# Mutating an antibody Fv against a Duncaniella glycosyltransferase

The starting design is an antibody Fv that sits on a glycosyltransferase from Duncaniella mainly through its heavy chain. The target sequence may represent a single domain. All structures and outcomes described here are model predictions, not experimental results.

Target sequence: MQPLFSIITVTYNAEDVLPATLKSIKEQTCHLYELIIIDGKSSDATVKIVQDANINNTEIVSEKDRGIYDAMNKGIQKAEGKWIC

Starting design: VH: QVQLPESGPRLVKPSETLSLTCSVSGEYISFAGYYWTWIRQHPGKGLEWIGNIDRGGSTNYSPSLKTRLTISIDTSKNQFYLRLNSATAADTAVYYCARARSQIRIGDRPALSFDVWGQGTTVTVSS VL: DIVMTQSPLSLPVTPGEPASISCRSSQSVLHSDGYTFLDWYLQKPGQSPQLLIYLASNRASGVPDRFSGSGSGTYFTLKISRVEAEDVGVYYCMQSIQRTLTFGQGTKVEIK

In silico complex, binder last:
């Protein structure tokens, strides 16, 4: 079955705001999603926060981005959902 | 709750093909973040990785088995498969399917962890 | 292939006491970005293996905090601060830095 949604989240040193975003994702009533985290090689706890959330169907990609559009394009290339958000 | 039961013939004759199915339940193998994996354990021995497949059909195979090995995936059935040609007694083992979670991907290298395992099925290769 | 070598191969323990298992890799399992692609698994008697530690030092979900992993490069240690009877079984290290994944030969932990 194809995912209904691919959720692409671009992160860089986002340890302060990311927990609320992940909580919102985990609380969705629809579970037909995949989560694609494009992290710009954060030096804070950003990556560990995603790993500790233990959300199924999640891929974390860590590499240096050249801007928001570059990060979004990496996420779109990995997405296989019917809808991208 | 994710489950990965293995199924297939438990007795295989020498020179025939060892074929197993992993039926994934409780989630979809078409979703991101996973490598679907076969691992075996010979009697009284440790774990041996056989190979994996991602949702797009890309495979990695153990070099020692590569010439006899095919792993395939059918996302519409939520299953992935092991075929090992030209079986010998040395292929007698418990066969596990496992889900490998990509903990982080750096370039083309995912750090893989087997976070869900099937219960294992014993395959005996004997006349 | 990267060879993973465990020591000891057999470890008799007394409940309540600490235990330590080592794992050595024939090549570095440290990625240039600083992540160590090293896991620890436990196979309890009659059961499938279960993940204990990922990325050398992170406990998997539900794993008690008496388990800890350390090390980098080519030498790694799993420690159990106070062994419990339920901790018996065979422990394996595993590397995923290469496309070919390999396990250590196992360390059997049993009550003496």
């Amino acid at each position: 079955m194809q995912p209904l949604f691919s959720i692409i989240t671009v992160t860089y040193n986002a340890e302060d705001v990311l927990p609320a975003t992940l909580k919102s994702i985990k609380e969705q009533t629809c579970h037909l999603y995949e989560l694609i985290i494009i992290d710009g090689k954060s030096s804070d706890a950003t990556v560990k926060i995603v790993q500790d959330a233990n959300i199924n169907n999640t891929e974390i990609v860590s590499e240096k981005d050249r801007g928001i559009y570059d990060a979004m394009n990496k996420g779109i290339q990995k997405a296989e959902g019917k809808w991208i958000c | 709750q994710v489950q990965l039961p293995e199924s297939g013939p438990r007795l295989v004759k020498p020179s025939e093909t060892l074929s197993l199915t992993c039926s994934v339940s409780g989630e979809y193998i078409s979703f991101a973040g996973y490598y679907w994996t076969w691992i075996r354990q010979h009697p009284g021995k440790g774990l041996e990785w056989i190979g994996n497949i991602d949702r797009g059909g890309s495979t990695n195979y153990s070099p020692s088995l590569k010439t006899r090995l095919t792993i395939s995936i059918d996302t519409s059935k939520n299953q992935f498969y092991l075929r090992l040609n030209s079986a010998t007694a040395a292929d007698t083992a418990v066969y596990y399917c496992a889900r490998a979670r990509s903990q982080i991907r750096i370039g083309d290298r995912p750090a893989l962890s087997f976070d869900v395992w099937g219960q294992g099925t014993t395959v005996t290769v004997s006349s | 292939d990267i060879v993973m070598t465990q020591s000891p191969l057999s470890l008799p323990v007394t409940p309540g006491e600490p235990a330590s298992i080592s794992c050595r890799s024939s090549q570095s399992v440290l990625h240039s970005d600083g992540y160590t692609f090293l896991d620890w698994y436990l196979q309890k008697p009659g059961q499938s293996p279960q993940l204990l530690i990922y990325l050398a030092s992170n406990r998997a979900s539900g794993v008690p905090d008496r388990f800890s992993g350390s090390g980098s490069g080519t030498y790694f240690t799993l420690k159990i601060s106070r062994v419990e009877a339920e901790d018996v079984g065979v422990y394996y290290c595993m590397q995923s830095i290469q496309r070919t994944l390999t396990f250590g030969q196992g360390t059997k932990v049993e009550i003496k």

Binder residues carry the prefix H: (heavy) or L: (light), target residues carry none, and numbering is sequential along each chain.

CDR-H3 lies along a target strand, where H:Arg105 pairs its backbone with those of Ile60 and Ser62. In CDR-H1, H:Phe31 rests against Pro3, Leu32, Tyr33 and Asn57, while H:Arg55 of CDR-H2 forms salt bridges with Glu34 and Glu80. The light chain reaches Lys41 and Gln51.

## H:Ser102Val

H:Ser102Val leaves predicted affinity essentially unchanged. The CDR-H3 serine only grazes Thr58 and Glu59, and valine settles against Glu59 without evident benefit. The starting design remains the current lead.

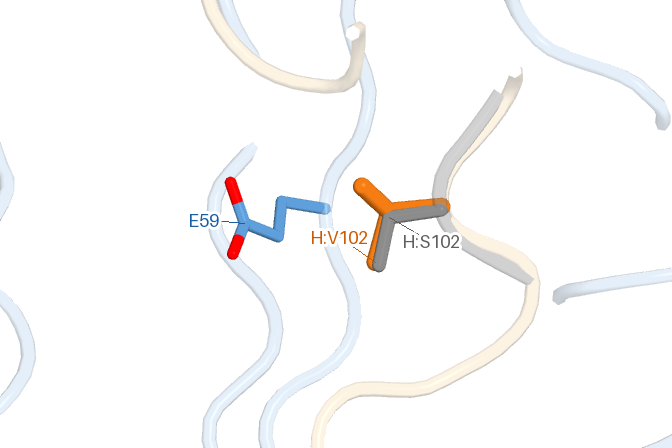
H:Ser102Val beside Glu59, with the old side chain in gray, the new one in orange and target residues in blue. The close-ups each come from a single predicted structure, whose polar contacts are dashed; the text follows the consensus of the predictions, so the two can differ.

## H:Ser30Leu, H:Tyr34Asp and L:Tyr54Ala

Together, H:Ser30Leu, H:Tyr34Asp and L:Tyr54Ala come out far behind in the prediction. In the current lead, H:Ser30 hydrogen-bonds to the Met1 backbone, H:Tyr34 bonds to Asn56 and Asn57, and L:Tyr54 lies against Gln51. The mutant cannot be placed reliably, so losing these contacts is a plausible cause, but no single mutation can be blamed.

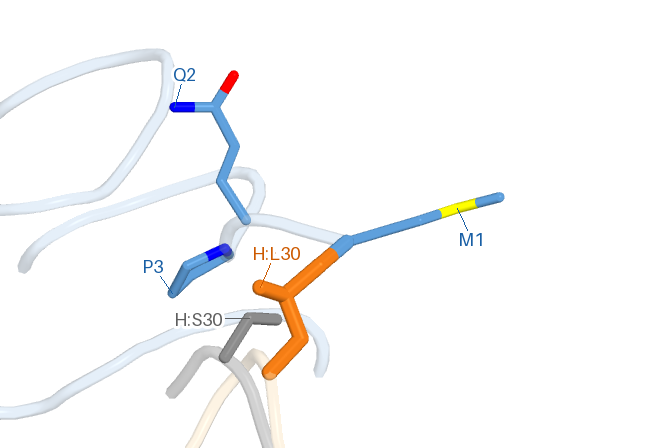
H:Ser30Leu near Met1, Gln2 and Pro3.

## H:Tyr28Ile and H:Arg105Tyr

Combining H:Tyr28Ile with H:Arg105Tyr is expected to reduce affinity greatly. The smaller isoleucine in CDR-H1 still touches Met1 but no longer reaches Leu32. H:Tyr105 keeps the strand pairing while trading the Glu59 salt bridge for packing, and framework H:Thr75 loses its backbone bond to Met1. Either site could be responsible.

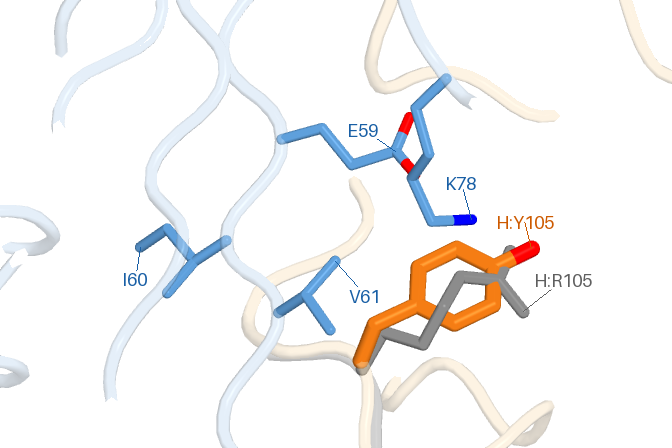
H:Arg105Tyr with Glu59, Ile60, Val61 and Lys78.

## H:Phe31Tyr, H:Arg99Glu and H:Gly107Asp

The mutant carrying H:Phe31Tyr, H:Arg99Glu and H:Gly107Asp comes out level in the prediction and is not retained. H:Tyr31 preserves the aromatic contacts and adds Glu34, while both CDR-H3 positions have little or no target contact before or after. A new hydrogen bond from H:Glu27 to Asn57 may offset the one lost between H:Tyr34 and Asn56.

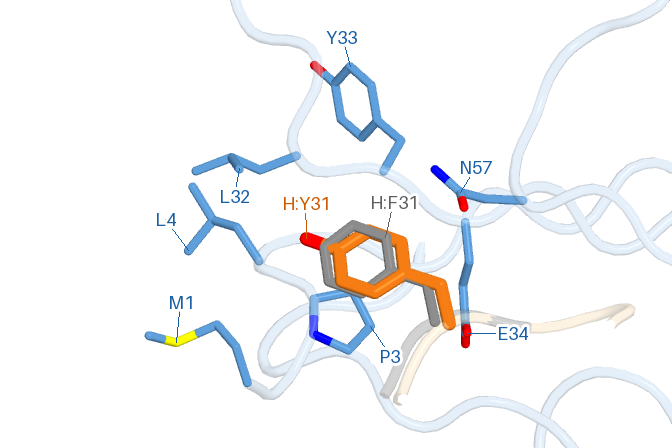
H:Phe31Tyr among Pro3, Leu32, Tyr33, Glu34 and Asn57.

## L:Asp33His

No appreciable change in affinity is expected from L:Asp33His, so the current lead stands. Histidine replaces the CDR-L1 salt bridge to Lys41 with packing against that lysine, suggesting that the charge pair is dispensable.

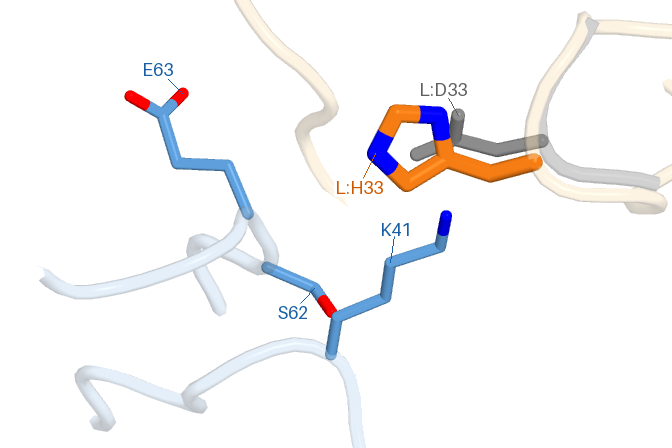
L:Asp33His near Lys41, Ser62 and Glu63.

## H:Ser102Tyr and L:Tyr54Phe

With H:Ser102Tyr and L:Tyr54Phe, the design falls far behind in the prediction. Originally the serine skims Thr58 and Glu59 and the tyrosine meets Gln51, but the mutant's contacts are too uncertain to describe. A site that accepts valine may lack room for an aromatic ring, although the hydroxyl removed from L:Tyr54 could also matter.

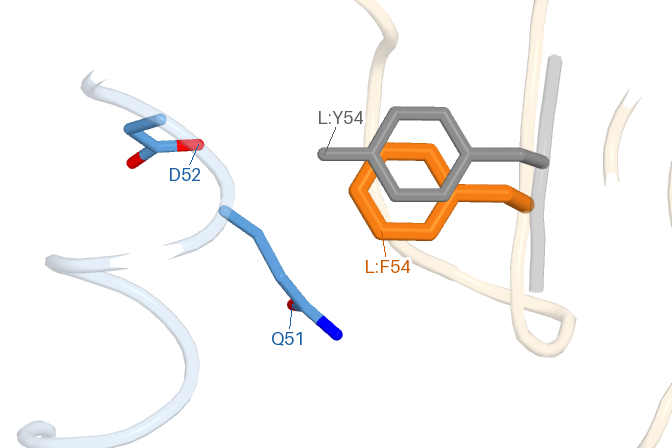
L:Tyr54Phe beside Gln51 and Asp52.

## H:Gly56Arg, H:Gln103Arg and L:Asp33His

The combination of H:Gly56Arg, H:Gln103Arg and L:Asp33His is expected to enhance affinity and becomes the current lead. Where glycine makes no lasting contact, H:Arg56 reaches from CDR-H2 to hydrogen-bond with the backbones of Gln77 and Lys78 and takes over the Glu80 salt bridge from H:Arg55. Arginine suits such a helix end, where exposed carbonyls lie near an acidic side chain.

H:Arg103 keeps the backbone bond to Gln51, and L:His33 contacts Lys41 and Glu63. Elsewhere, H:Gly107 gains a backbone bond to Glu63 and L:Tyr35 meets Val47. H:Arg56 offers the most direct explanation, but its effect is not isolated.

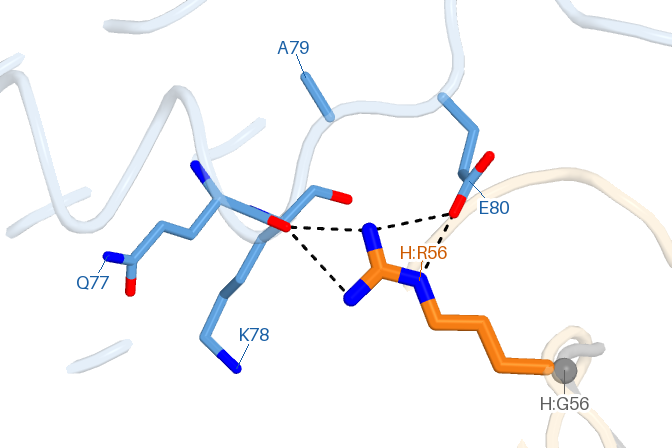
H:Gly56Arg with Gln77, Lys78, Ala79 and Glu80.

## L:Tyr54Leu

L:Tyr54Leu roughly ties with the current lead in the prediction and is set aside. This framework tyrosine now only brushes Gln51 and Asp52, so leucine's lack of contact probably costs little. H:Arg101 gains a hydrogen bond to Asn54, while L:Tyr35 loses Val47 and L:Asn58 loses its bond to Lys48.

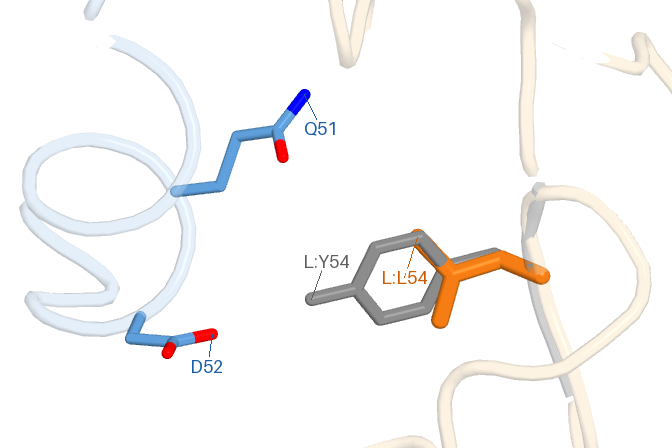
L:Tyr54Leu beside Gln51 and Asp52.

## H:Ala32Glu

A large reduction in affinity is expected from H:Ala32Glu. The CDR-H1 alanine sits against Glu34 and bonds to it through its backbone. The mutant has no dependable modelled position, but a longer, negatively charged side chain would probably crowd this site and repel Glu34 and nearby glutamates.

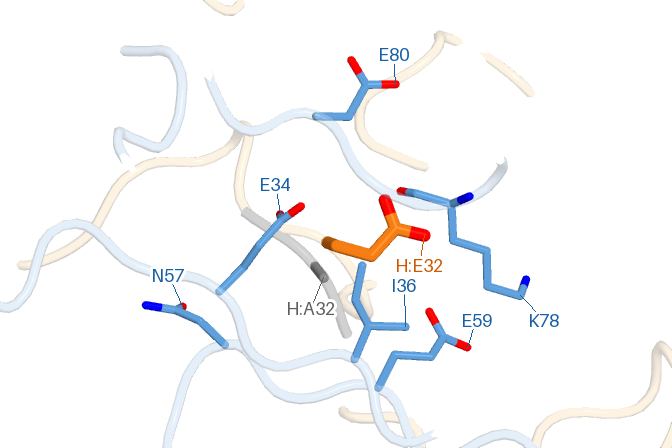
H:Ala32Glu, laid onto the earlier design's pose, among Glu34, Asn57, Glu59 and Glu80.

## L:Ser61Gly

L:Ser61Gly is neutral in the prediction and is not kept. The CDR-L2 serine has only a glancing contact with Asn54, so glycine has little to lose.

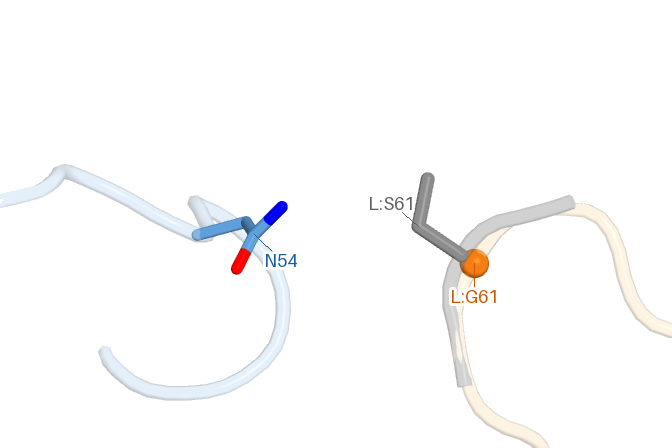
L:Ser61Gly near Asn54.

## L:Tyr35Trp

L:Tyr35Trp comes out ahead in the prediction and joins the current lead. Tyrosine at this CDR-L1 position touches Val47, whereas tryptophan spans both Val47 and Gln51, a helical turn apart. The broader ring probably helps by covering more of that helix face.

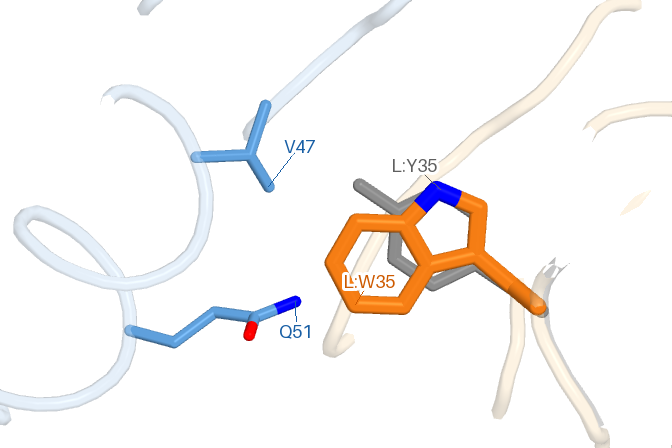
L:Tyr35Trp with Val47 and Gln51.

## H:Arg105Thr

Predicted affinity holds steady with H:Arg105Thr, leaving the current lead in place. Threonine retains the backbone bonds to Ile60 and Ser62 and the contact with Val61. The Glu59 salt bridge disappears, but so does a positive charge close to Lys78, and these effects may cancel.

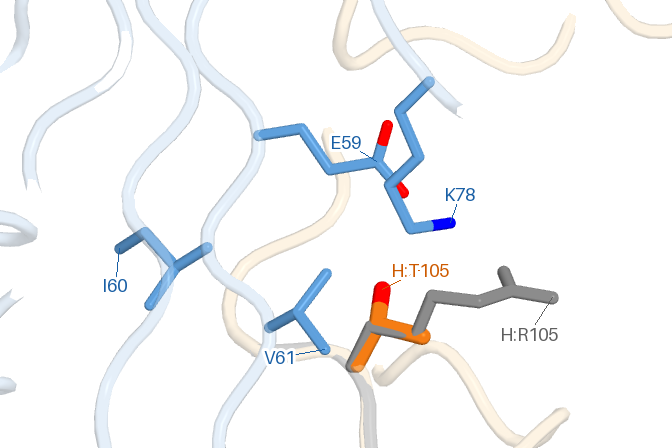
H:Arg105Thr with Glu59, Ile60, Val61 and Lys78.

## H:Arg105Tyr

On its own, H:Arg105Tyr is expected to reduce affinity. The strand pairing survives, and the ring lies against Glu59, Val61 and Lys78. Losing the salt bridge is an insufficient explanation, since threonine loses it too. The rigid ring may fit awkwardly, though the contacts do not establish this.

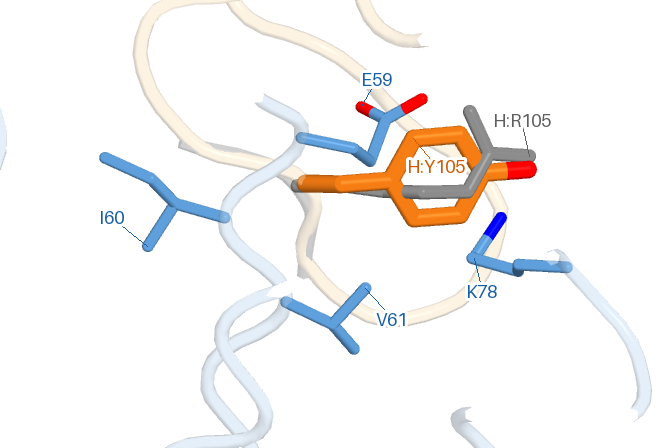
H:Arg105Tyr beside Glu59, Val61 and Lys78.

## H:Tyr34Leu

H:Tyr34Leu puts the design far behind in the prediction. The CDR-H1 tyrosine rests on Asn57 and hydrogen-bonds to its backbone, whereas leucine, shorter and without a hydroxyl, makes no stable contact. H:Arg101 also loses its bond to the Ile55 backbone, suggesting that the tyrosine helps seat this whole target loop.

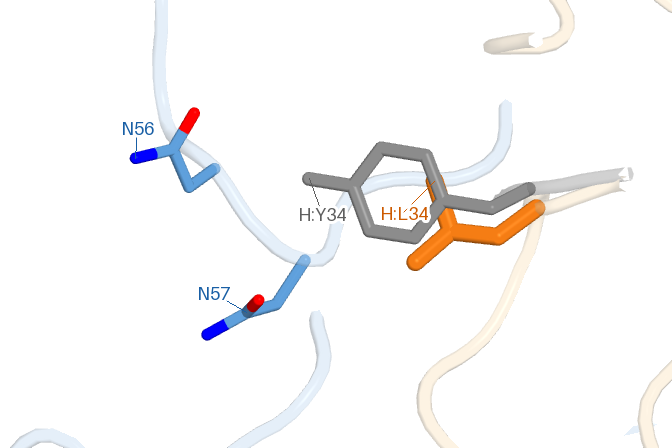
H:Tyr34Leu near Asn56 and Asn57.

## H:Arg105Thr and H:Pro110Ser

Pairing H:Arg105Thr with H:Pro110Ser is expected to enhance affinity, and both pass into the current lead. Threonine again preserves the strand pairing, but now replaces the Glu59 salt bridge with a hydrogen bond. H:Ser110 just reaches Glu59, where proline has no persistent contact. Because threonine alone is neutral, the gain appears to need the serine, perhaps because removing proline lets CDR-H3 adjust.

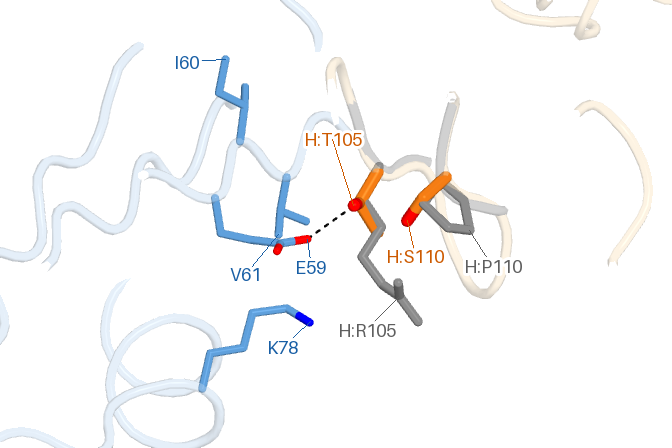
H:Arg105Thr and H:Pro110Ser with Glu59, Ile60, Val61 and Lys78.

## L:Tyr54Leu and L:Leu55Asn

The mutant with L:Tyr54Leu and L:Leu55Asn comes out far behind in the prediction. Their faint contacts with Asp52 and Gln51, respectively, vanish, as do the hydrogen bonds from H:Tyr34 to Asn56 and from L:Asn58 to Lys48. Since L:Tyr54Leu is tolerated in an earlier lead, suspicion falls on L:Leu55Asn or the combination, possibly through a change in CDR-L2 shape.

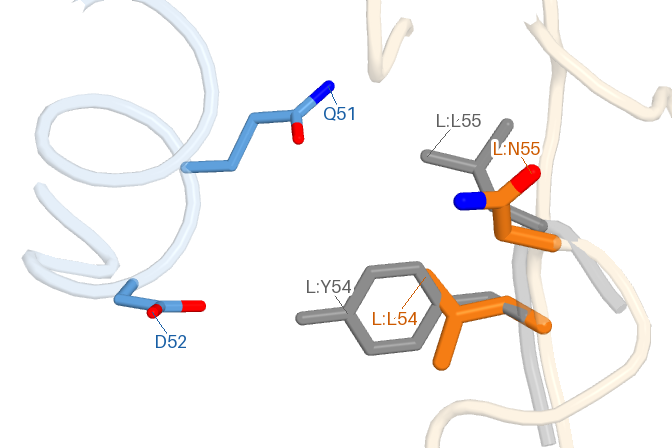
L:Tyr54Leu and L:Leu55Asn beside Gln51 and Asp52.

## H:Arg56His and H:Thr105Ile

Reduced affinity is expected when H:Arg56His accompanies H:Thr105Ile. The shorter histidine hydrogen-bonds to Glu80 but gives up the salt bridge and the bonds to Gln77 and Lys78. Isoleucine maintains the strand pairing and touches Glu59 without hydrogen-bonding to it. Both sites lose polar interactions, and their shares cannot be separated.

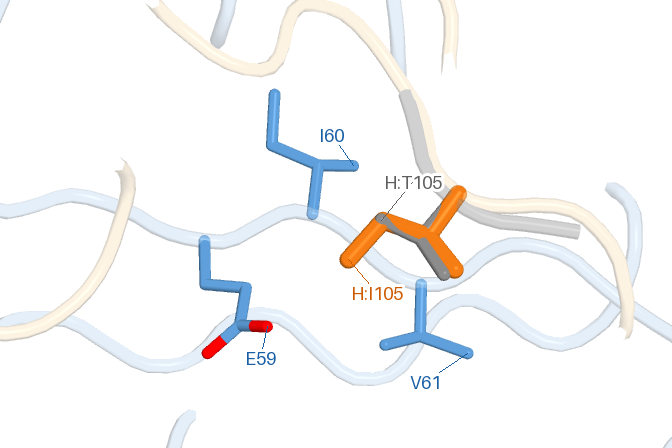
H:Thr105Ile with Glu59, Ile60 and Val61.

## The final design and what the target favors

The best design carries H:Gly56Arg, H:Gln103Arg, H:Arg105Thr, H:Pro110Ser, L:Asp33His and L:Tyr35Trp. It comes out far ahead of the start in the prediction, with a confidently modelled interface.

Final design: VH: QVQLPESGPRLVKPSETLSLTCSVSGEYISFAGYYWTWIRQHPGKGLEWIGNIDRRGSTNYSPSLKTRLTISIDTSKNQFYLRLNSATAADTAVYYCARARSRITIGDRSALSFDVWGQGTTVTVSS VL: DIVMTQSPLSLPVTPGEPASISCRSSQSVLHSHGWTFLDWYLQKPGQSPQLLIYLASNRASGVPDRFSGSGSGTYFTLKISRVEAEDVGVYYCMQSIQRTLTFGQGTKVEIK

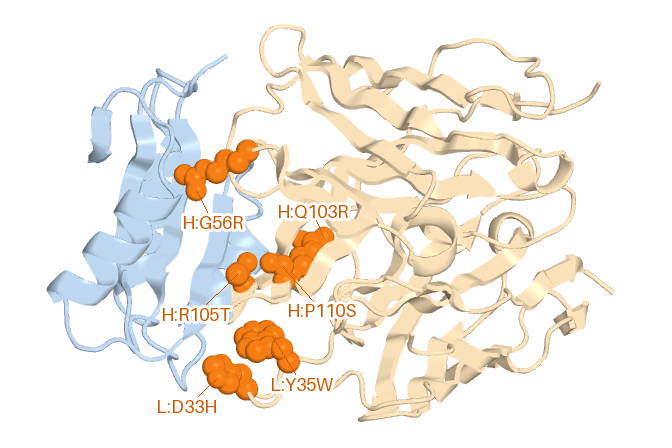
The final complex, with the target in pale blue, the binder in pale orange and side chains that differ from the start as orange spheres.

The predictions favor a binder that pairs its CDR-H3 backbone with Ile60 and Ser62, with the small, polar H:Thr105 bonding to Glu59 in the company of H:Ser110. In CDR-H1 they favor an aromatic ring at H:31, a small residue at H:32 and tyrosine at H:34 to hold Asn57. The target's helices are best met by the broad ring of L:Trp35 over Val47 and Gln51 and, probably, by the long, positive H:Arg56 at Gln77, Lys78 and Glu80.

They disfavor an acid at H:32, leucine at H:34 and tyrosine at H:105. Combined mutants also caution against a bulky ring at H:102 and a polar replacement for L:Leu55. The salt bridges to Lys41 and Glu59 appear replaceable, so the predictions give priority to hydrogen bonds with the target's backbone and to side chains sized for their sites.